# Side-chain replacements in a nanobody against UPF0235 protein EON83_01945

The target was the bacterial UPF0235 protein EON83_01945.

Target sequence: MKTIQVKVKPNARTSSLQEPSEGTVWLAQLKSPPVDGKANAELIALVARHFGQPKSTVSLKSGATGRLKLVQIAEV

Starting nanobody sequence: EVQLVESGGGLVQPGGSLRLSCAASGFTAEYYPMSWVRQAPGKGLEWIGRINIFDSTDYNPSLKSLVTISRDNSKNTLYLQMNSLRAEDTATYYCARTVAYDDSDGYLYYYYEYWGQGTTVTVSS

Co-folded model of the target and the binder:
């Protein structure tokens, strides 16, 4: 089980995930608007693709704030 | 800048062993699935194996008994240990940063995002 913190930037031109350059917080750029479901689904797919894991192993945990998400990646 | 540099290739006799290295820079290799592939002269690419973010490995069944993939996260470096080498193992060996996609049928589909320049292994008497 790995857990990462991700700062989410919705309505971006690209869909990308950047590992931290400083500290421990990842940056996700999402094309999806910040409406429920769409941005979350894009983030799950992006993390799964990045870490090479099935989407079913990736879950979003309740975050402390809307700007930060906790994302868990389980081993199958 | 993402960069992968393979090293450790050379001439080795049949039955010998060799360890290849893949030094990663511009990214933290621990957080990516990484693959080894090879290409023999005049042949297509052959997948050797992959190591995931949990250090679990998956190998080409035809090579599984001959190879071991490992990673040293403190050196940001991937390794390929090869044993009992044969003339048919003569090839250029590449490491690659790998991504996975679920298709609509639930299969994981692997794609090589970045490649090294390769290191050449020649198995000859």
């Amino acid at each position: 089980m790995k857990t990462i913190q991700v700062k989410v930037k919705p309505n971006a031109r690209t869909s990308s995930l950047q590992e931290p350059s400083e500290g421990t917080v990842w940056l996700a750029q999402l094309k999806s608007p910040p409406v429920d479901g769409k941005a979350n689904a894009e983030l799950i797919a992006l993390v799964a693709r990045h870490f090479g894991q099935p989407k079913s192993t990736v879950s979003l945990k309740s975050g402390a704030t809307g700007r930060l998400k906790l994302v868990q990646i389980a081993e199958v | 800048e993402v960069q992968l540099v393979e090293s450790g290739g050379g001439l080795v006799q049949p039955g010998g062993s060799l360890r290849l290295s893949c030094a990663a820079s511009g990214f933290t290799a621990e957080y990516y699935p990484m693959s080894w592939v090879r290409q023999a002269p005049g042949k297509g690419l052959e997948w050797i194996g992959r190591i995931n973010i949990f250090d679990s490995t998956d190998y080409n069944p035809s090579l599984k008994s001959l190879v071991t993939i490992s990673r040293d996260n403190s050196k940001n470096t991937l390794y390929l240990q090869m044993n009992s080498l044969r003339a048919e193992d003569t090839a250029t060996y590449y490491c690659a940063r790998t991504v996975a996609y679920d298709d609509s049928d639930g299969y994981l589909y692997y794609y090589y995002e970045y490649w090294g320049q390769g290191t050449t292994v020649t198995v000859s008497s």

The modelled site centred on the target's Ala48 to Ser56 stretch, two helical segments joined by a short loop. Around it lay strand residues Lys2, Trp26, Ile73 and Ala74, and loop residues Met1, Glu19, Pro20 and Glu75.

All structures were computed, and each replacement's effect was inferred from a prediction model's score for the interface, not measured. Nanobody residues were numbered sequentially, not by an antibody scheme. Each design was built on and compared with the best so far, called the working design.

## L108P

Proline in place of the binder's CDR3 Leu108 was inferior by the score. Neither this design nor the starting nanobody could be placed reliably on the target, so no contacts explained the drop.

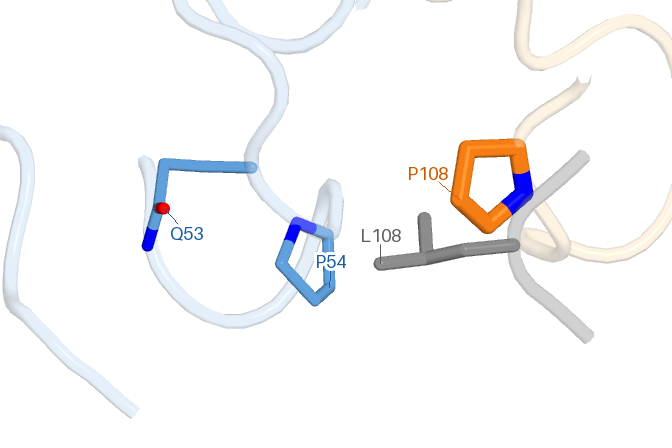
L108P near target Gln53 and Pro54, with the old side chain in gray, the new one in orange and target residues in blue. Only one of the repeated predictions is pictured each time, with dashes for its possible hydrogen bonds; the discussion ignores those that don't recur across predictions.

## S56H + L108Y

Histidine at CDR2 position 56 with tyrosine at CDR3 position 108 also proved inferior. Both replacements added rings, but the binder's placement stayed uncertain, and neither could be singled out.

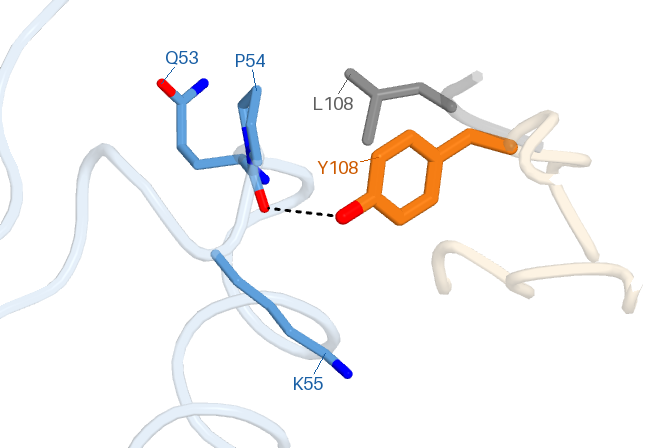
L108Y with target Gln53, Pro54 and Lys55.

## Y101W

The score was about the same when CDR3 Tyr101 became tryptophan. Enlarging the aromatic side chain produced no well-defined interface, and the replacement was dropped.

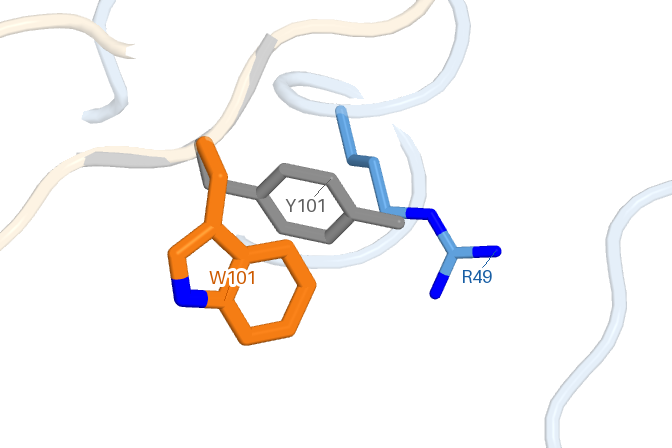
Y101W beside target Arg49.

## E30Q + G106N

This pair, in CDR1 and CDR3 respectively, came out roughly level with the working design. Removing a negative charge and replacing a flexible glycine left the binder's orientation unresolved, and the pair was not kept.

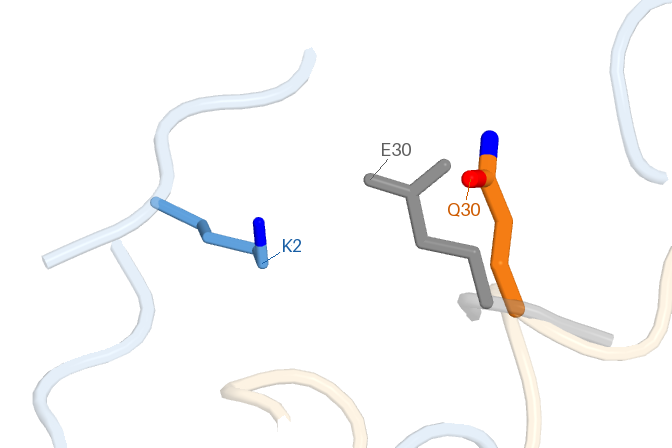
E30Q with target Lys2.

## F54L

Exchanging CDR2 Phe54 for leucine gave an inferior design. The position stayed hydrophobic but lost its ring. Without a dependable model of either complex, the cost could not be traced to a contact.

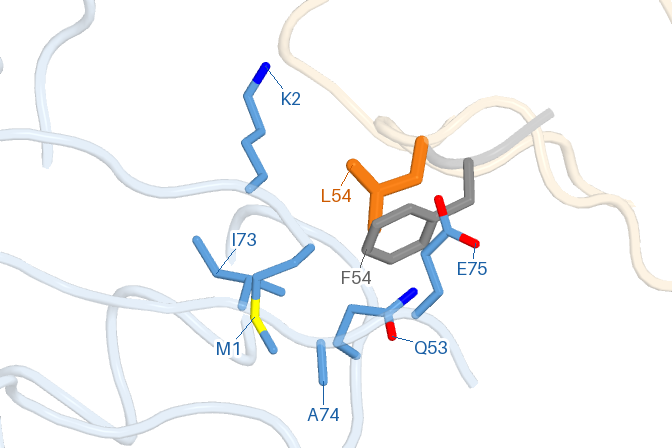
F54L among target Met1, Lys2, Gln53, Ile73, Ala74 and Glu75.

## T28I + Y31H

Together, these CDR1 replacements were inferior by the score. Position 28 lost a hydroxyl and position 31 received a smaller ring, but the complex remained too uncertain to show which mattered.

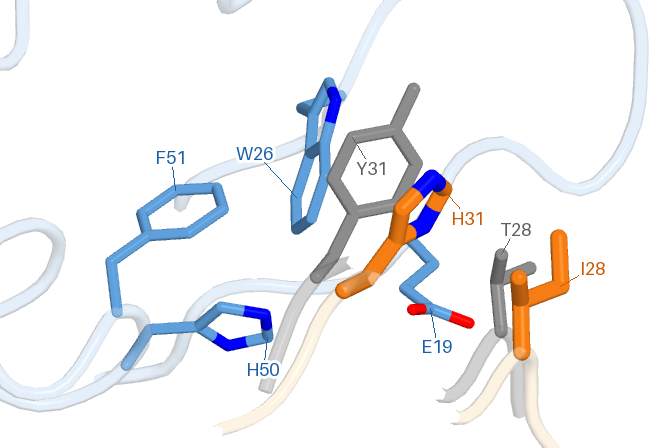
T28I + Y31H with target Glu19, Trp26, His50 and Phe51.

## T28H + Y101Q

Histidine at CDR1 position 28 and glutamine at CDR3 position 101 made little difference to the score. There was again no trustworthy interface to interpret, and the starting nanobody remained the working design.

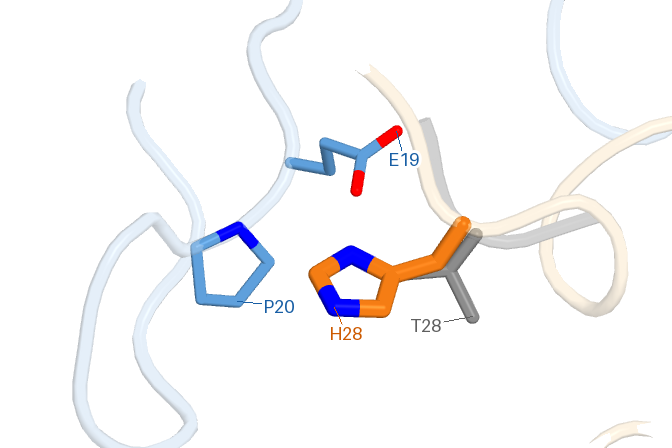
T28H near target Glu19 and Pro20.

## Y101D + G106N

With these two CDR3 replacements, the design was superior by the score, and it became the working design. The binder now had a defined position on the target. Its Asp101 lay against the target's helical Arg49 and formed a salt bridge with it, while its Asn106 only grazed target Ser56.

Pairing a carboxylate with the positive arginine plausibly helped to locate CDR3, something neutral tyrosine, tryptophan and glutamine could not offer. G106N had also brought no gain alongside E30Q. Still, Y101D was never tested alone, so the credit belonged to the pair.

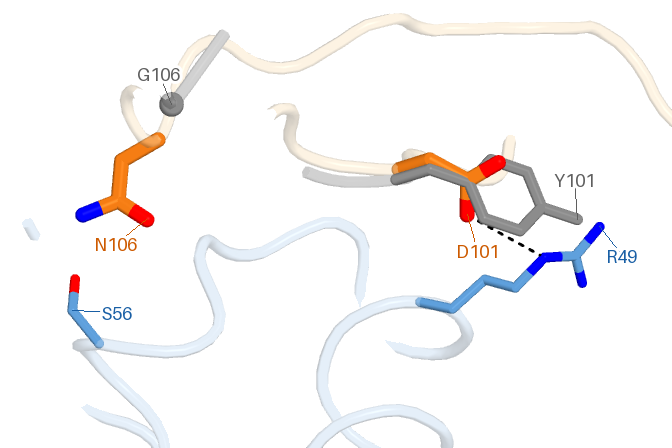
Y101D + G106N with target Arg49 and Ser56.

## P33L

Leucine in place of CDR1 Pro33 was far superior and was carried forward. The proline had rested against target Phe51, whereas the leucine only brushed target His50, Phe51 and Gly52. Elsewhere, binder Tyr32 gained packing against target Glu19, and binder Phe54 lost its contact with target Gln53.

Leucine's own light contacts hardly explained so large a gain. Proline restricts the backbone, and removing it may have let CDR1 settle better against the target.

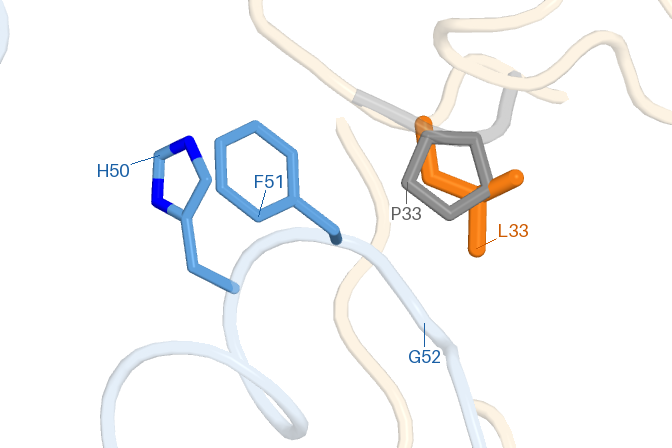
P33L beside target His50, Phe51 and Gly52.

## N52S + S56D

This CDR2 pair was far inferior to the working design. Binder Ser56 had hydrogen-bonded to target Glu75, and binder Asn52 had made glancing contact with target Gln53. Afterwards, the binder had no reliable placement. Aspartate at 56 would put a negative charge beside Glu75, making repulsion a reasonable explanation, although N52S may have contributed.

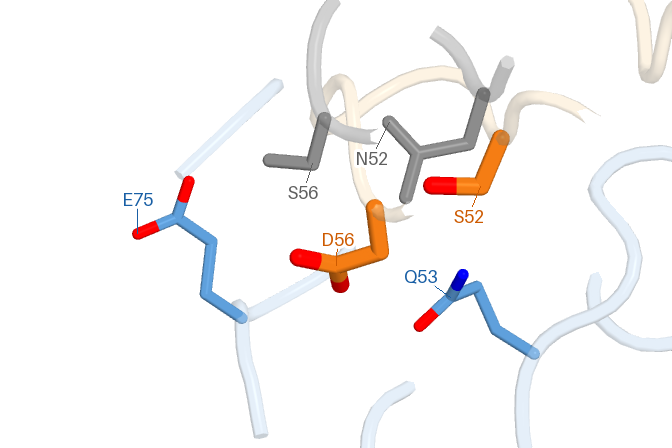
N52S + S56D with target Gln53 and Glu75.

## I53V + L108Y

Valine at CDR2 position 53 plus tyrosine at CDR3 position 108 produced a far inferior design. In the working design, Ile53 sat against target Lys2 and Phe51, and Leu108 against target Gln53 and Pro54. The variant lost that defined arrangement. Tyrosine may have been too bulky for leucine's place, but this comparison could not separate that from the shortening at 53.

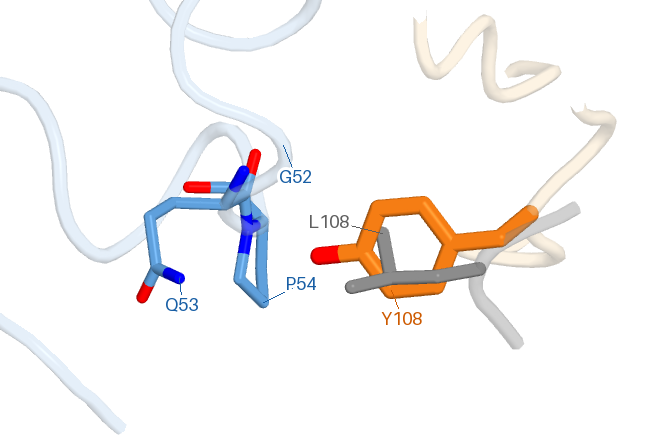
L108Y near target Gly52, Gln53 and Pro54.

## Y31K + F54N

Replacing CDR1 Tyr31 with lysine and CDR2 Phe54 with asparagine was far inferior by the score. Tyr31 had nestled against target Glu19, Pro20 and Trp26, with a backbone hydrogen bond to His50. Phe54 had covered target Met1, Lys2, Ile73, Ala74 and Glu75. No convincing complex remained, probably because the polar replacements could not supply the broad packing surface of one or both rings.

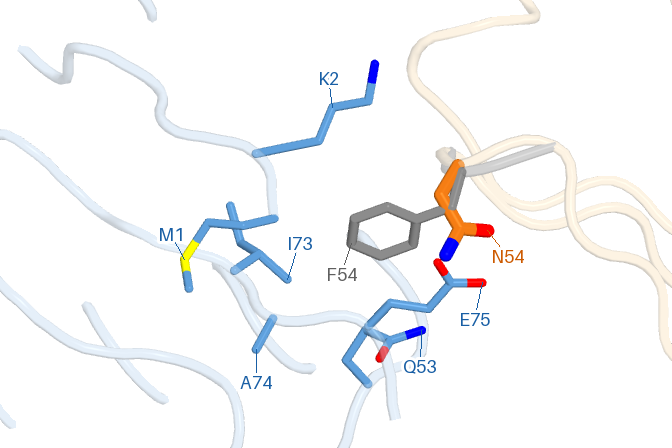
F54N, with the variant overlaid on the earlier design's pose, among target Met1, Lys2, Gln53, Ile73, Ala74 and Glu75.

## F54L on the updated working design

On this background, F54L alone was far inferior. Binder Phe54 had spanned residues from both ends of the target chain, and with leucine the entire placement became uncertain. Hydrophobic character alone seemed insufficient: the patch appeared to need phenylalanine's size and flat face. That reading also fitted the earlier leucine and asparagine designs.

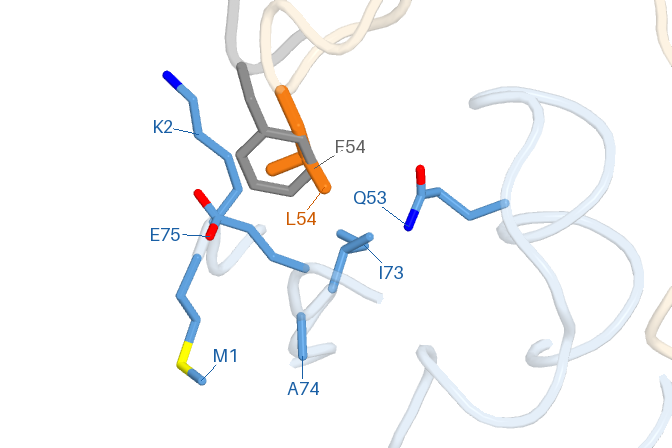
F54L with target Met1, Lys2, Gln53, Ile73, Ala74 and Glu75.

## Y31P + I53L

The design combining CDR1 proline and CDR2 leucine was also far inferior. Neither the contacts of binder Tyr31 around target Trp26 nor those of binder Ile53 with target Lys2 and Phe51 had dependable counterparts in the variant. Proline removed an aromatic ring and constrained the backbone, while leucine moved the side chain's branch point. Either could have disturbed the fit.

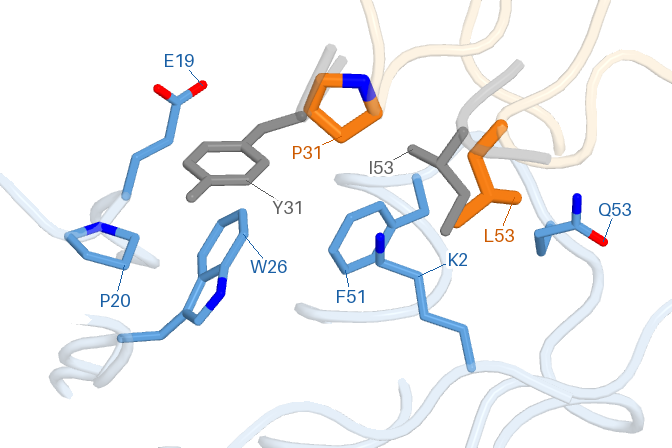
Y31P + I53L with target Lys2, Glu19, Pro20, Trp26, Phe51 and Gln53.

## Y31W

Tryptophan at CDR1 position 31 scored about the same as tyrosine. It kept the packing against target Glu19, Pro20 and Trp26 and the backbone hydrogen bond to His50. This suggested that a large aromatic face mattered more than tyrosine's hydroxyl. With nothing gained, the working design retained Tyr31.

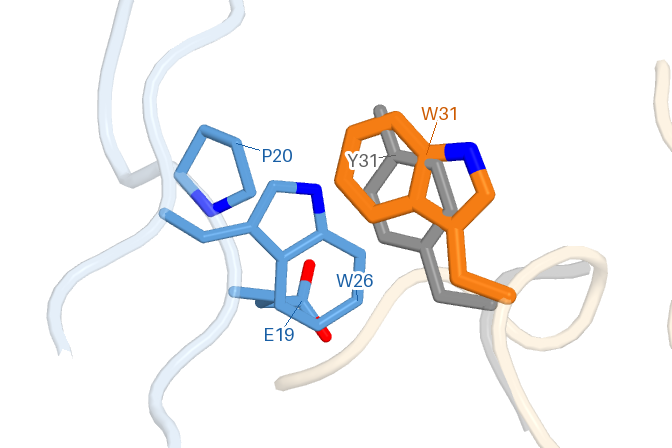
Y31W beside target Glu19, Pro20 and Trp26.

## E30Q + I53V

Glutamine at CDR1 position 30 with valine at CDR2 position 53 was superior by the score, and both were kept. Neither residue at 30 made a consistent target contact, and Val53 met target Lys2 and Phe51 as isoleucine had. The differences appeared elsewhere. Binder Asn52 gained a hydrogen bond to target Glu75, binder Asn106 gained packing against target Pro54, and binder Phe54 traded contact with target Ala74 for Gln53.

The smaller valine may have let its neighbours adjust, or the lost charge may have helped indirectly; neither replacement was isolated. Valine's acceptance here did point to L108Y as the likelier problem in I53V + L108Y.

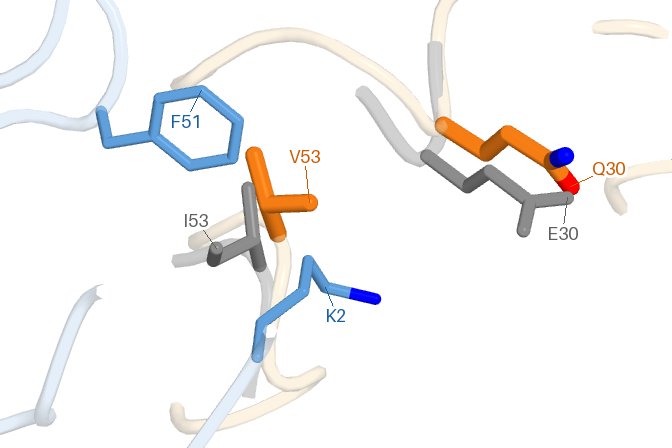
E30Q + I53V with target Lys2 and Phe51.

## Y31H + D101I

Histidine at CDR1 position 31 and isoleucine at CDR3 position 101 left the design far inferior, and both were discarded. The complex was no longer well defined. Isoleucine could not reproduce the salt bridge from binder Asp101 to target Arg49, and histidine offered less surface than tyrosine to target Glu19, Pro20 and Trp26. Either loss, or both, could have been responsible.

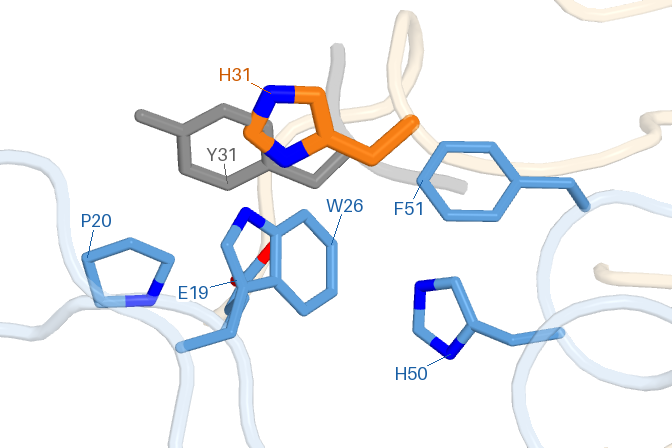
Y31H with target Glu19, Pro20, Trp26, His50 and Phe51.

## E30Q + P33L + I53V + Y101D + G106N

The best design overall carried these five replacements. It was far superior to the starting nanobody by the score, and its interface was predicted with moderate confidence.

Final sequence: EVQLVESGGGLVQPGGSLRLSCAASGFTAQYYLMSWVRQAPGKGLEWIGRINVFDSTDYNPSLKSLVTISRDNSKNTLYLQMNSLRAEDTATYYCARTVADDDSDNYLYYYYEYWGQGTTVTVSS

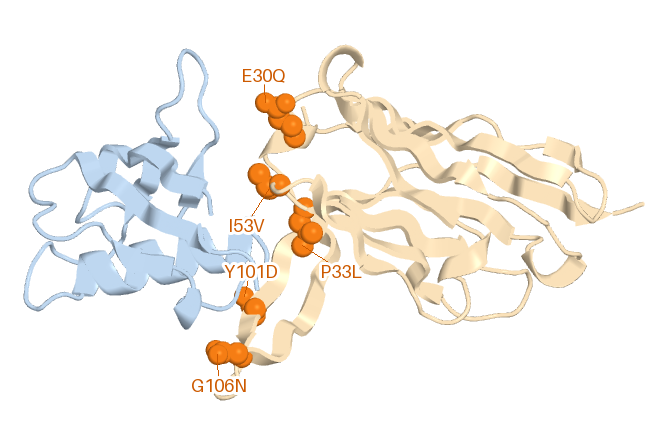
The whole final complex, with the target in pale blue, the binder in pale orange and side chains that differ from the start as orange spheres.

## What the predictions favored

The predictions favored two aromatic anchors on the binder. Position 31 accepted tyrosine or tryptophan against target Glu19, Pro20 and Trp26, while position 54 preferred phenylalanine against target Met1, Lys2, Gln53, Ile73 and Glu75. Aliphatic side chains added packing, with valine or isoleucine at 53 meeting target Lys2 and Phe51, and leucine at 108 meeting target Gln53 and Pro54. Leucine was strongly preferred to proline at 33, perhaps through loop shape.

In CDR3, the modelled interface paired acidic side chains with target bases: Asp101 with Arg49, and the unchanged Asp102 with Lys55. Binder Val99 also lay against Arg49, and binder Ala100 joined it through a hydrogen bond between backbones. Neutral polar groups supplied further hydrogen bonds, from binder Thr28 and Tyr32 to target Glu19, Asn52 and Ser56 to target Glu75, and Asn106 to target Ser56.

For predicted binding, the clearest thing to avoid was losing the ring at binder position 54. Paired replacements argued more tentatively against lysine, proline or histidine at 31, an acid at 56, isoleucine in place of Asp101, and tyrosine at 108, where proline alone had also been inferior.